An arginine in a loop is the landmark of this site on the target, an ArsR family DNA-binding transcriptional regulator from Actinomycetes. The binder is a 93-residue helical miniprotein.

Target sequence: MSGKEYPVPAADDIRLTDILRALSDPGRVKMLEVLSDGEYHPCSVDAFGLNVSKSTLSHHFKTMREAGLTTVRIQGRNFDVRLRKAELDERFPGLIDALTSTNAVADLHRPKDAADTNDA

Starting binder: PSSVEYYEERAYRGIVAELAREPNPSSKKDALDAIVDFIMENFGEDPEVWELYKKYYDKLEARKVKNGEDILRFIREFARALGRLLEEQERRQ

Computed backbone of the complex, before any changes:
Amino acid sequence: MSGKEYPVPAADDIRLTDILRALSDPGRVKMLEVLSDGEYHPCSVDAFGLNVSKSTLSHHFKTMREAGLTTVRIQGRNFDVRLRKAELDERFPGLIDALTSTNAVADLHRPKDAADTNDA
Amino acid sequence: PSSVEYYEERAYRGIVAELAREPNPSSKKDALDAIVDFIMENFGEDPEVWELYKKYYDKLEARKVKNGEDILRFIREFARALGRLLEEQERRQ
Repeated sequence: MSGKEYPVPAADDIRLTDILRALSDPGRVKMLEVLSDGEYHPCSVDAFGLNVSKSTLSHHFKTMREAGLTTVRIQGRNFDVRLRKAELDERFPGLIDALTSTNAVADLHRPKDAADTNDA
Repeated sequence: PSSVEYYEERAYRGIVAELAREPNPSSKKDALDAIVDFIMENFGEDPEVWELYKKYYDKLEARKVKNGEDILRFIREFARALGRLLEEQERRQ
């Protein structure tokens, strides 16, 4: 069954500063880690391992799509999202790899203060 | 009208507007395409809306559809379910 992909900003219209703004949130960087394999993932809290409301997740997806980072596919009953990895690697070589590197992932999980207050 | 009925009517009209882009819509595919287009334009990647879509996709696949009236009836059913979801989302915010 063929999938349907929705229009996204042309690759040449993707702006670096829009990407940086979209990724200035720890949750969205975590989503980038999951999406970095370039494969389609379900649009669900479980698929992204986030402890956020579904409305917050929806806002995260919209922010990433509008920045040109992601595209979606509807295939039968399934709605999935992927990173536009090939396009982003062509436009900004090395950017995605740097943001999802072992060191970047380790930094993302560093406690900002003496206590980690994000329990829920 | 109740807020559910308000959301239902807006959703129904929006989906029918998408459906009208087809010259003679009568198939399950026509209904689903219209619903998908409507969801993407108004809700994007909202996981609760897409979970609802998945449920109603299964309902439509199991249903006998003969003509355009059948798909309009189905679209009304989905729109009402969406109206209930949107009211619930509003109450939680």

That arginine is target Arg77. Binder helix 3 lies against it, the strand residue Phe79 and the target helix bearing Lys54 and Ser58, while binder helix 2 meets target Lys4, Tyr6 and Ile74. Both chains have a Lys54, so watch which is meant.

All structures and outcomes here are computed, not measured. Each mutant is compared with the template, meaning the best design so far, and every swap is in the binder.

## Mutant 1

The way I see it, Asp46→Asn + Pro47→Val is a predicted gain for binding. At the start of helix 3, Pro47 rests on target Lys54 and Ser58. Valine keeps both, adds Leu57 and Phe61, and makes a backbone hydrogen bond to Ser58, which binder loop residue 46 now only grazes. Better hydrophobic coverage is a plausible reason, though the swaps aren't separated. Both go into the template.

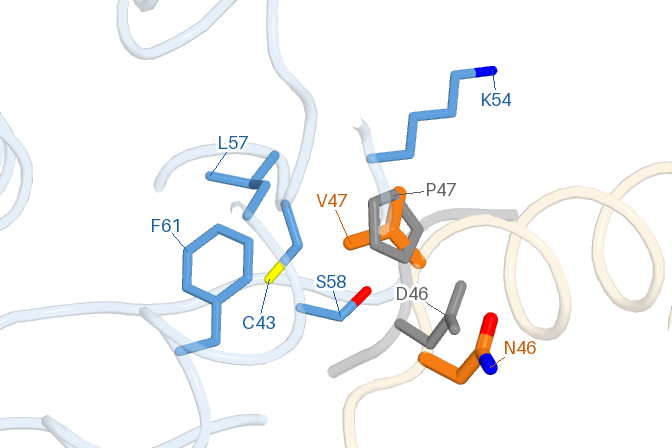
Pro47→Val + Asp46→Asn near target Leu57, Ser58 and Phe61, with old side chains gray, new ones orange and target residues blue. These views use one predicted model apiece and draw its polar contacts as dashes; the text counts only contacts that most of the models share.

## Mutant 2

Following Trp50→Ile + Lys54→Tyr, the complex is predicted to be much less stable. Trp50, in helix 3, hydrogen-bonds to target Tyr6 and touches Tyr6, Ile74 and Phe79, whereas isoleucine reaches only Phe79. The new tyrosine stays against target Arg77 and adds a hydrogen bond to the Phe79 backbone. Either swap could be responsible, and neither is kept.

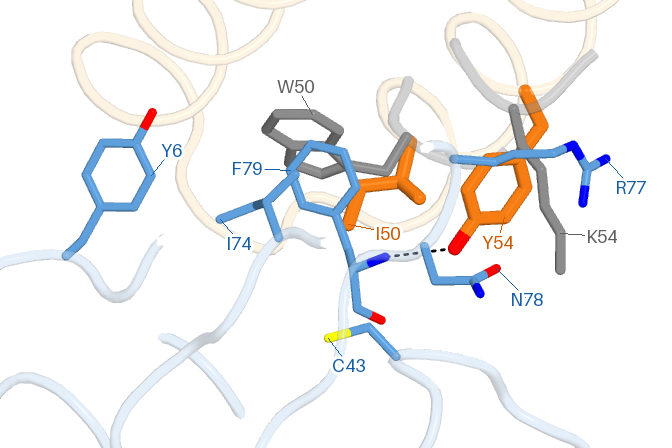
Trp50→Ile + Lys54→Tyr with target Tyr6, Ile74, Arg77 and Phe79.

## Mutant 3

What happens to predicted binding with Val36→Leu + Met40→Trp is that it stays about level. On helix 2, Leu36 keeps target Ile74 and adds Lys4 and Phe79, while Trp40 stays on Tyr6 and trades Ile74 for Pro7. Binder Asp33 lets go of target Lys4, so gains and losses may cancel. The template stands.

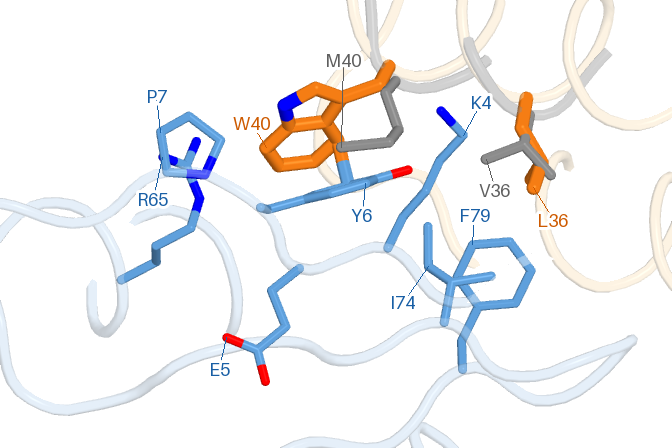
Met40→Trp + Val36→Leu among target Lys4, Tyr6, Pro7, Ile74 and Phe79.

## Mutant 4

For Glu45→Gly + Glu51→Gln, modelled binding is far lower. Loop residue Glu45 forms a salt bridge with target Arg65 and lies against Phe61, Lys62 and Phe79; glycine retains only the backbone hydrogen bond to Ser58. In helix 3, Gln51 turns a salt bridge with target Lys54 into a hydrogen bond. Removing both acids opposite a basic helix probably explains the drop.

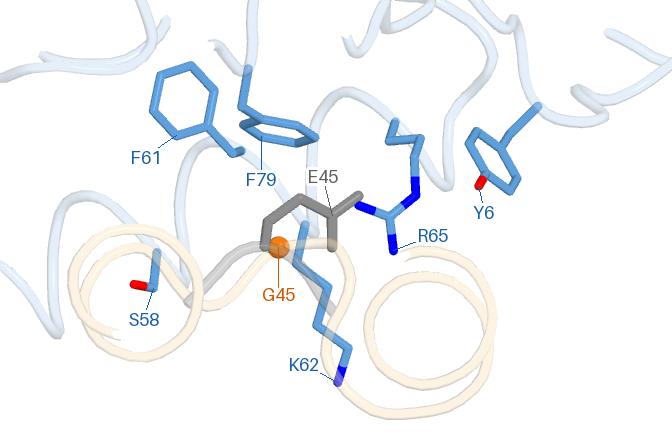
Glu45→Gly facing target Ser58, Phe61, Lys62 and Arg65.

## Mutant 5

I'd classify Met40→Leu + Lys54→Glu as strongly affinity-reducing in the prediction. In the template, Met40 covers target Tyr6 and Ile74, and binder Lys54 sits against the like-charged target Arg77. Glutamate looks attractive there on paper, but the mutant has no reliable placement on the target, so contacts can't explain the result.

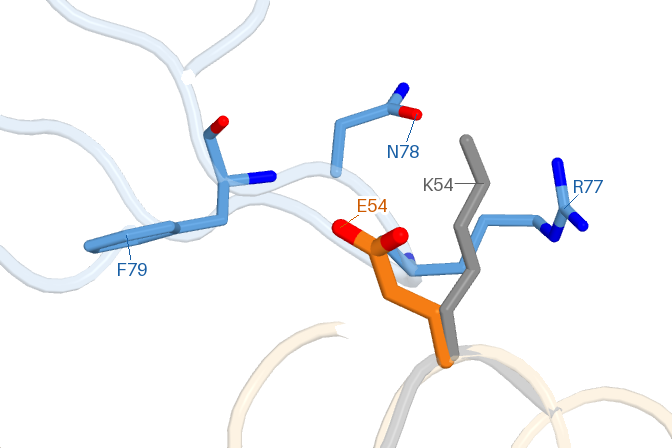
Lys54→Glu laid onto the template's pose, beside target Arg77, Asn78 and Phe79.

## Mutant 6

Summary for Val47→Phe + Asp58→Tyr: a large predicted setback, with no trustworthy bound arrangement. Phenylalanine may be too bulky for valine's place against target Leu57 and Phe61. Further along helix 3, tyrosine cannot reproduce the salt bridge from Asp58 to target Arg77.

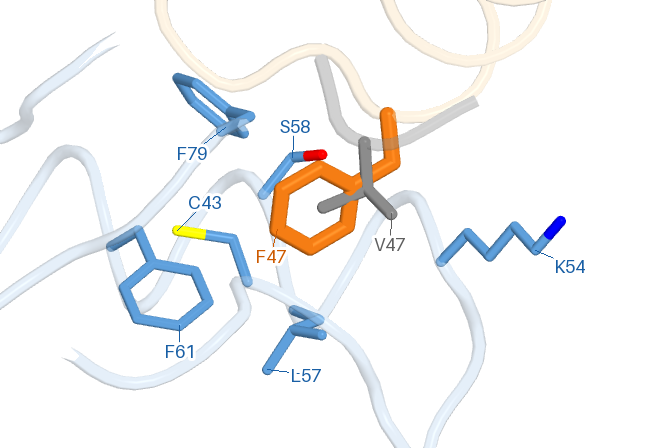
Val47→Phe with target Lys54, Leu57, Ser58 and Phe61.

## Mutant 7

As I read it, Val47→Asn + Lys54→Leu is a heavy loss for predicted binding. Asparagine puts a polar amide where valine meets target Leu57 and Phe61, a likely mismatch. Leucine removes the like charge beside target Arg77, but the docking is too uncertain to show what either residue does.

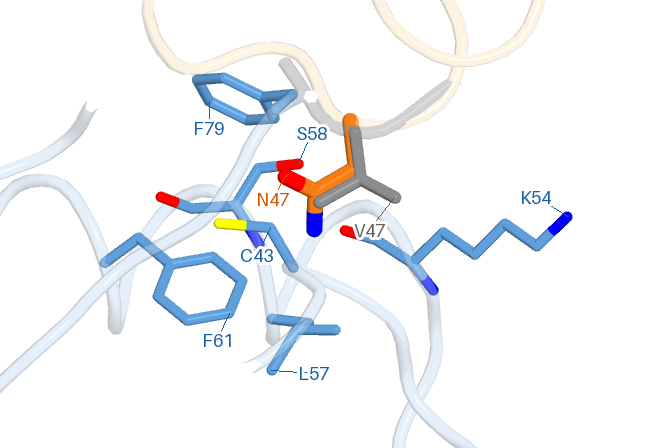
Val47→Asn overlaid on the template's pose, near target Leu57, Ser58 and Phe61.

## Mutant 8

Following Met40→Lys + Lys54→Phe, the modelled complex is far less stable and has no dependable geometry. A charge at position 40 plausibly suits target Tyr6 and Ile74 poorly. Phenylalanine could in principle stack with target Arg77 in place of lysine, but nothing here shows that it does.

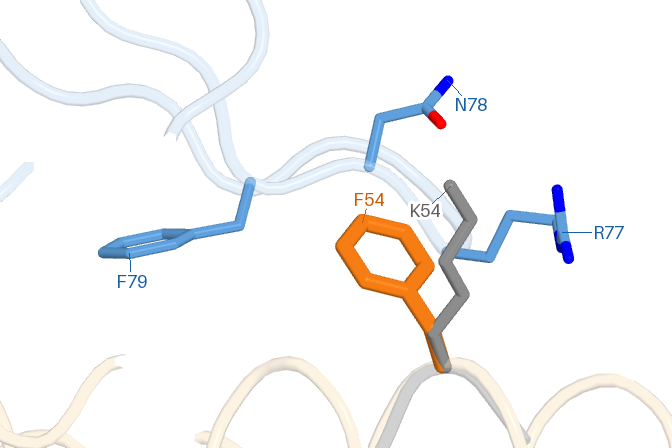
Lys54→Phe placed on the template's pose, next to target Arg77, Asn78 and Phe79.

## Mutant 9

With Met40→Leu + Val47→Leu, predicted binding goes down. Leu47 keeps valine's partners and adds target Cys43 and Phe79. Leu40 keeps target Tyr6 and Ile74 and gains a backbone hydrogen bond to Tyr6. However, hydrogen bonds disappear from binder Gly44 and Trp50 to target Tyr6, and from binder Asp33 to target Lys4. My guess is that the extra local packing shifts the fit elsewhere.

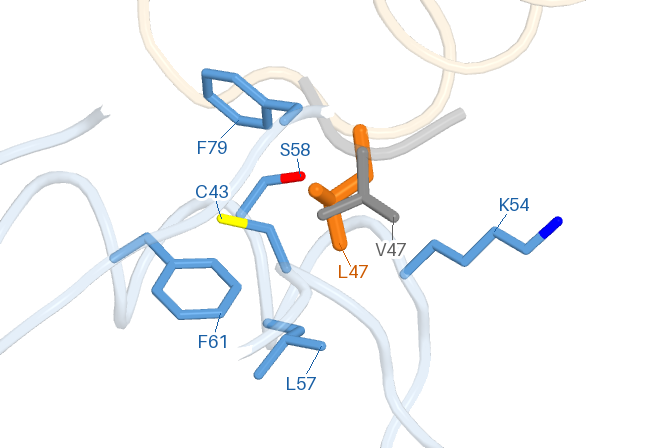
Val47→Leu among target Cys43, Leu57, Ser58, Phe61 and Phe79.

## Mutant 10

For Lys29→Ala + Glu51→Lys, expected binding is much lower, and the binder's placement is unclear. Lys29, in helix 2, only brushes target Met1, so I suspect position 51 more. That swap replaces the salt-bridge partner of target Lys54 with a charge that should repel it.

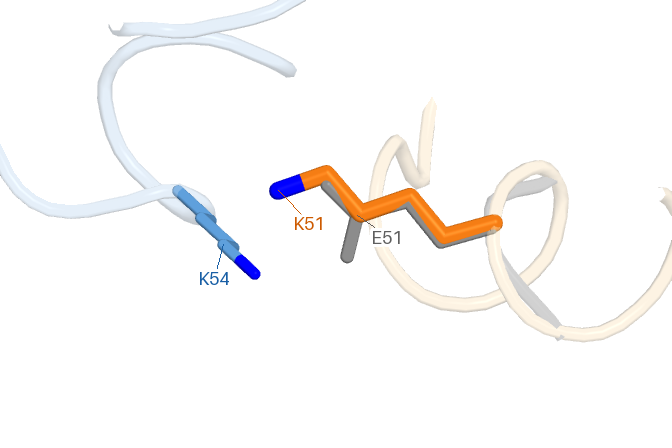
Glu51→Lys laid onto the template's pose, opposite target Lys54.

## Mutant 11

Lys54→Gln + Tyr57→Asp classifies as sharply reducing predicted affinity. Both original helix 3 residues lean on target Arg77, and Tyr57 also covers Gly76. No convincing complex emerges, but a short aspartate probably can't replace the ring's broad surface, even with a charge that complements arginine.

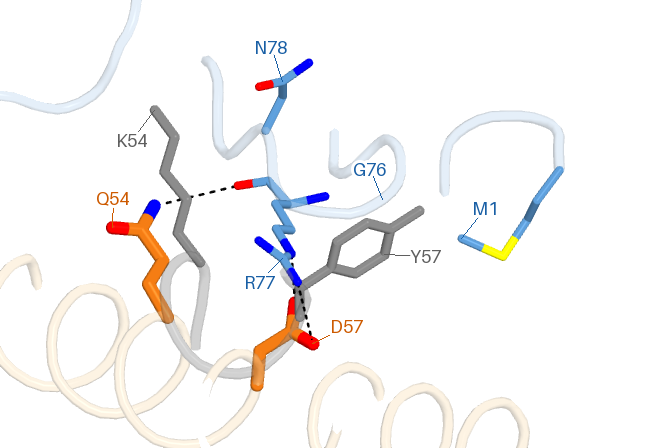
Tyr57→Asp + Lys54→Gln by target Gly76, Arg77 and Asn78.

## Mutant 12

Summary for Trp50→Met: a predicted improvement, and the new template. Methionine gives up target Tyr6 and Ile74, keeps Phe79 and picks up Cys43, while binder Tyr53 settles against target Arg77 and Phe79. A slimmer, flexible side chain may let helix 3 seat better. Since tryptophan is dispensable, the drop in mutant 2 likely reflects isoleucine's branched shape or the accompanying Lys54→Tyr.

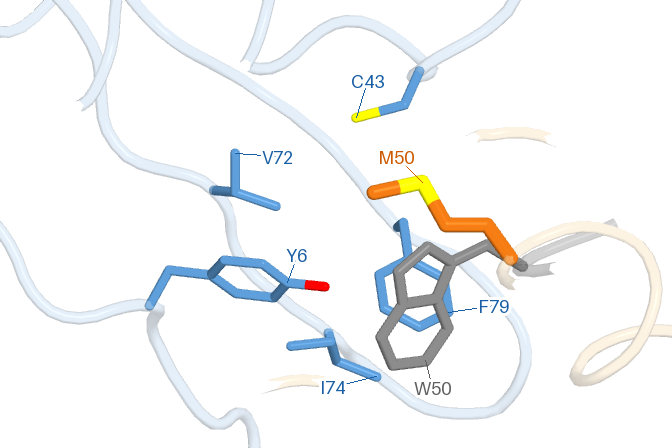
Trp50→Met with target Tyr6, Cys43, Ile74 and Phe79.

## Mutant 13

The way I see it, Gly83→Ala is a non-event for predicted binding. Alanine generally favors a helix more than glycine does, but neither residue makes lasting contact with the target from this spot in helix 4. The template keeps glycine.

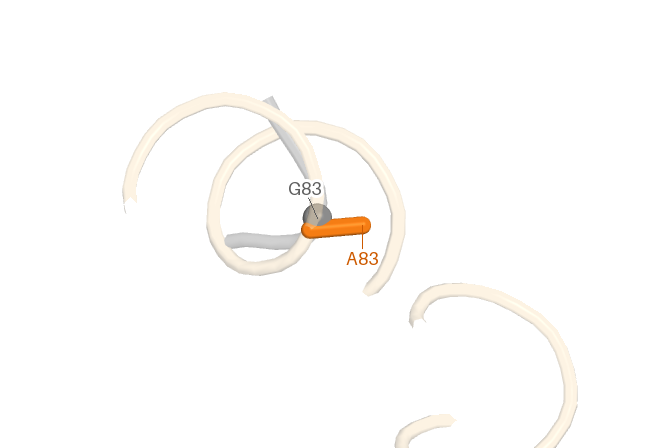
Gly83→Ala, with no target residue close enough to draw.

## Mutant 14

Following Lys29→Glu + Phe43→Ile, the complex is predicted to be more stable, and both helix 2 swaps join the template. The contacts don't explain why. Position 29 touches target Met1 before and after, position 43 has no consistent target contact, and binder Glu45 loses its backbone hydrogen bond to target Ser58. Added negative charge might suit this basic site, or the binder's own packing might change.

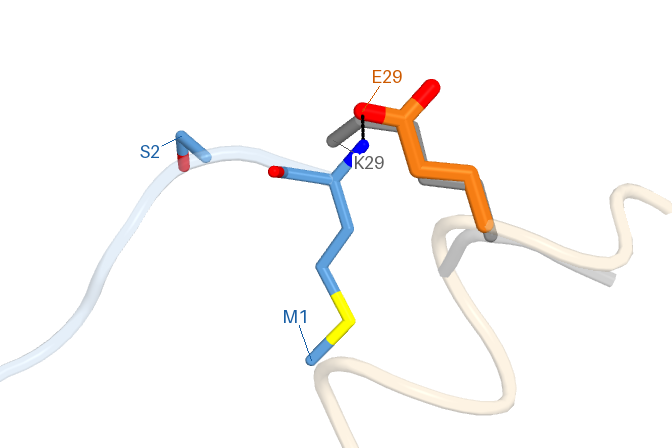
Lys29→Glu beside target Met1 and Ser2.

## Mutant 15

What happens to computed binding with Asp37→Glu + Lys54→Trp is that it falls steeply, leaving no well-defined complex. Asp37, in helix 2, forms a salt bridge with target Lys4, and a longer acid could upset that geometry. Tryptophan could also crowd target Arg77 where lysine fits. I can't separate the two.

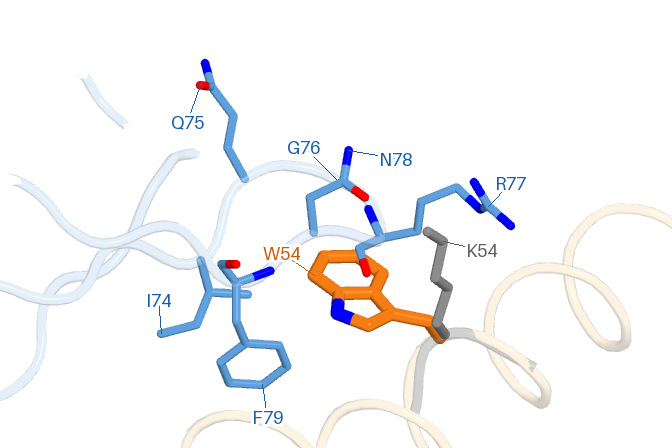
Lys54→Trp overlaid on the template's pose, along target Ile74 through Phe79.

## Mutant 16

For Tyr57→Gln, predicted binding is far lower. Glutamine still touches target Arg77 but loses Gly76. Binder Tyr53 shifts from target Arg77 to Ile74, binder Met40 leaves Ile74, and a new hydrogen bond from binder Lys54 to target Asn78 doesn't compensate. This lone swap suggests that the ring helps hold the binder against the loop.

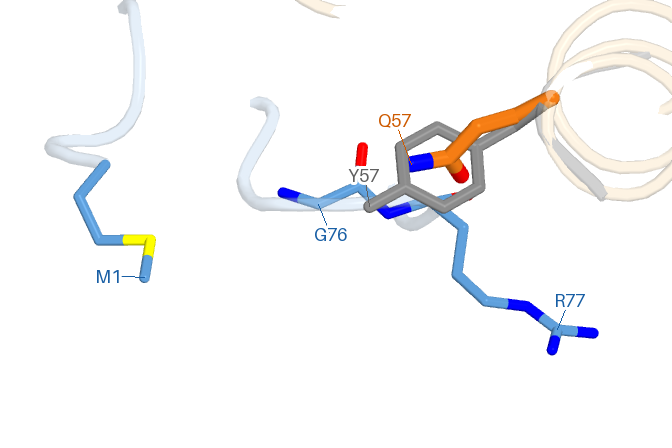
Tyr57→Gln with target Met1, Gly76 and Arg77.

## What the target wants

The best design is mutant 14, carrying Lys29→Glu + Phe43→Ile + Asp46→Asn + Pro47→Val + Trp50→Met. It is predicted to bind far better than the start, with a confidently modelled interface.

Final binder: PSSVEYYEERAYRGIVAELAREPNPSSKEDALDAIVDFIMENIGENVEVMELYKKYYDKLEARKVKNGEDILRFIREFARALGRLLEEQERRQ

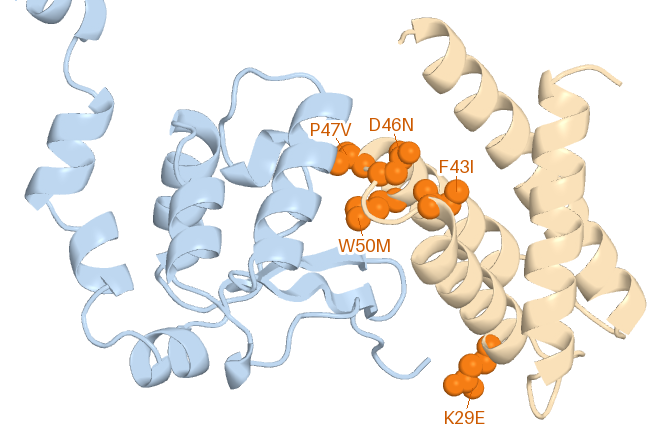
The whole final complex, with the target pale blue, the binder pale orange and side chains that differ from the start as orange spheres.

The predictions favor modestly sized hydrophobic side chains in the middle of the interface: binder Val47 against target Leu57 and Phe61, and Met50 against target Cys43 and Phe79. They also favor the ring of Tyr57 over target Gly76 and Arg77. The evidence is cleanest at positions 50 and 57, each changed alone. Binder Val36 and Met40 cover the patch around target Tyr6 and Ile74, where a larger pair brings no clear gain.

Around that core, the favored design sets acids against the target's basic residues: Asp37 with Lys4, Glu45 with Arg65, Glu51 with Lys54, and Asp58 with Arg77.

The predictions argue against giving up Tyr57 and, on the weaker evidence of paired swaps, against altering those acids, putting a bulkier or polar residue at 47, or using leucine or lysine at 40. I'd also leave binder Lys54 alone despite its like charge with target Arg77. Every mutant replacing it fares far worse in prediction, although each carries a second swap.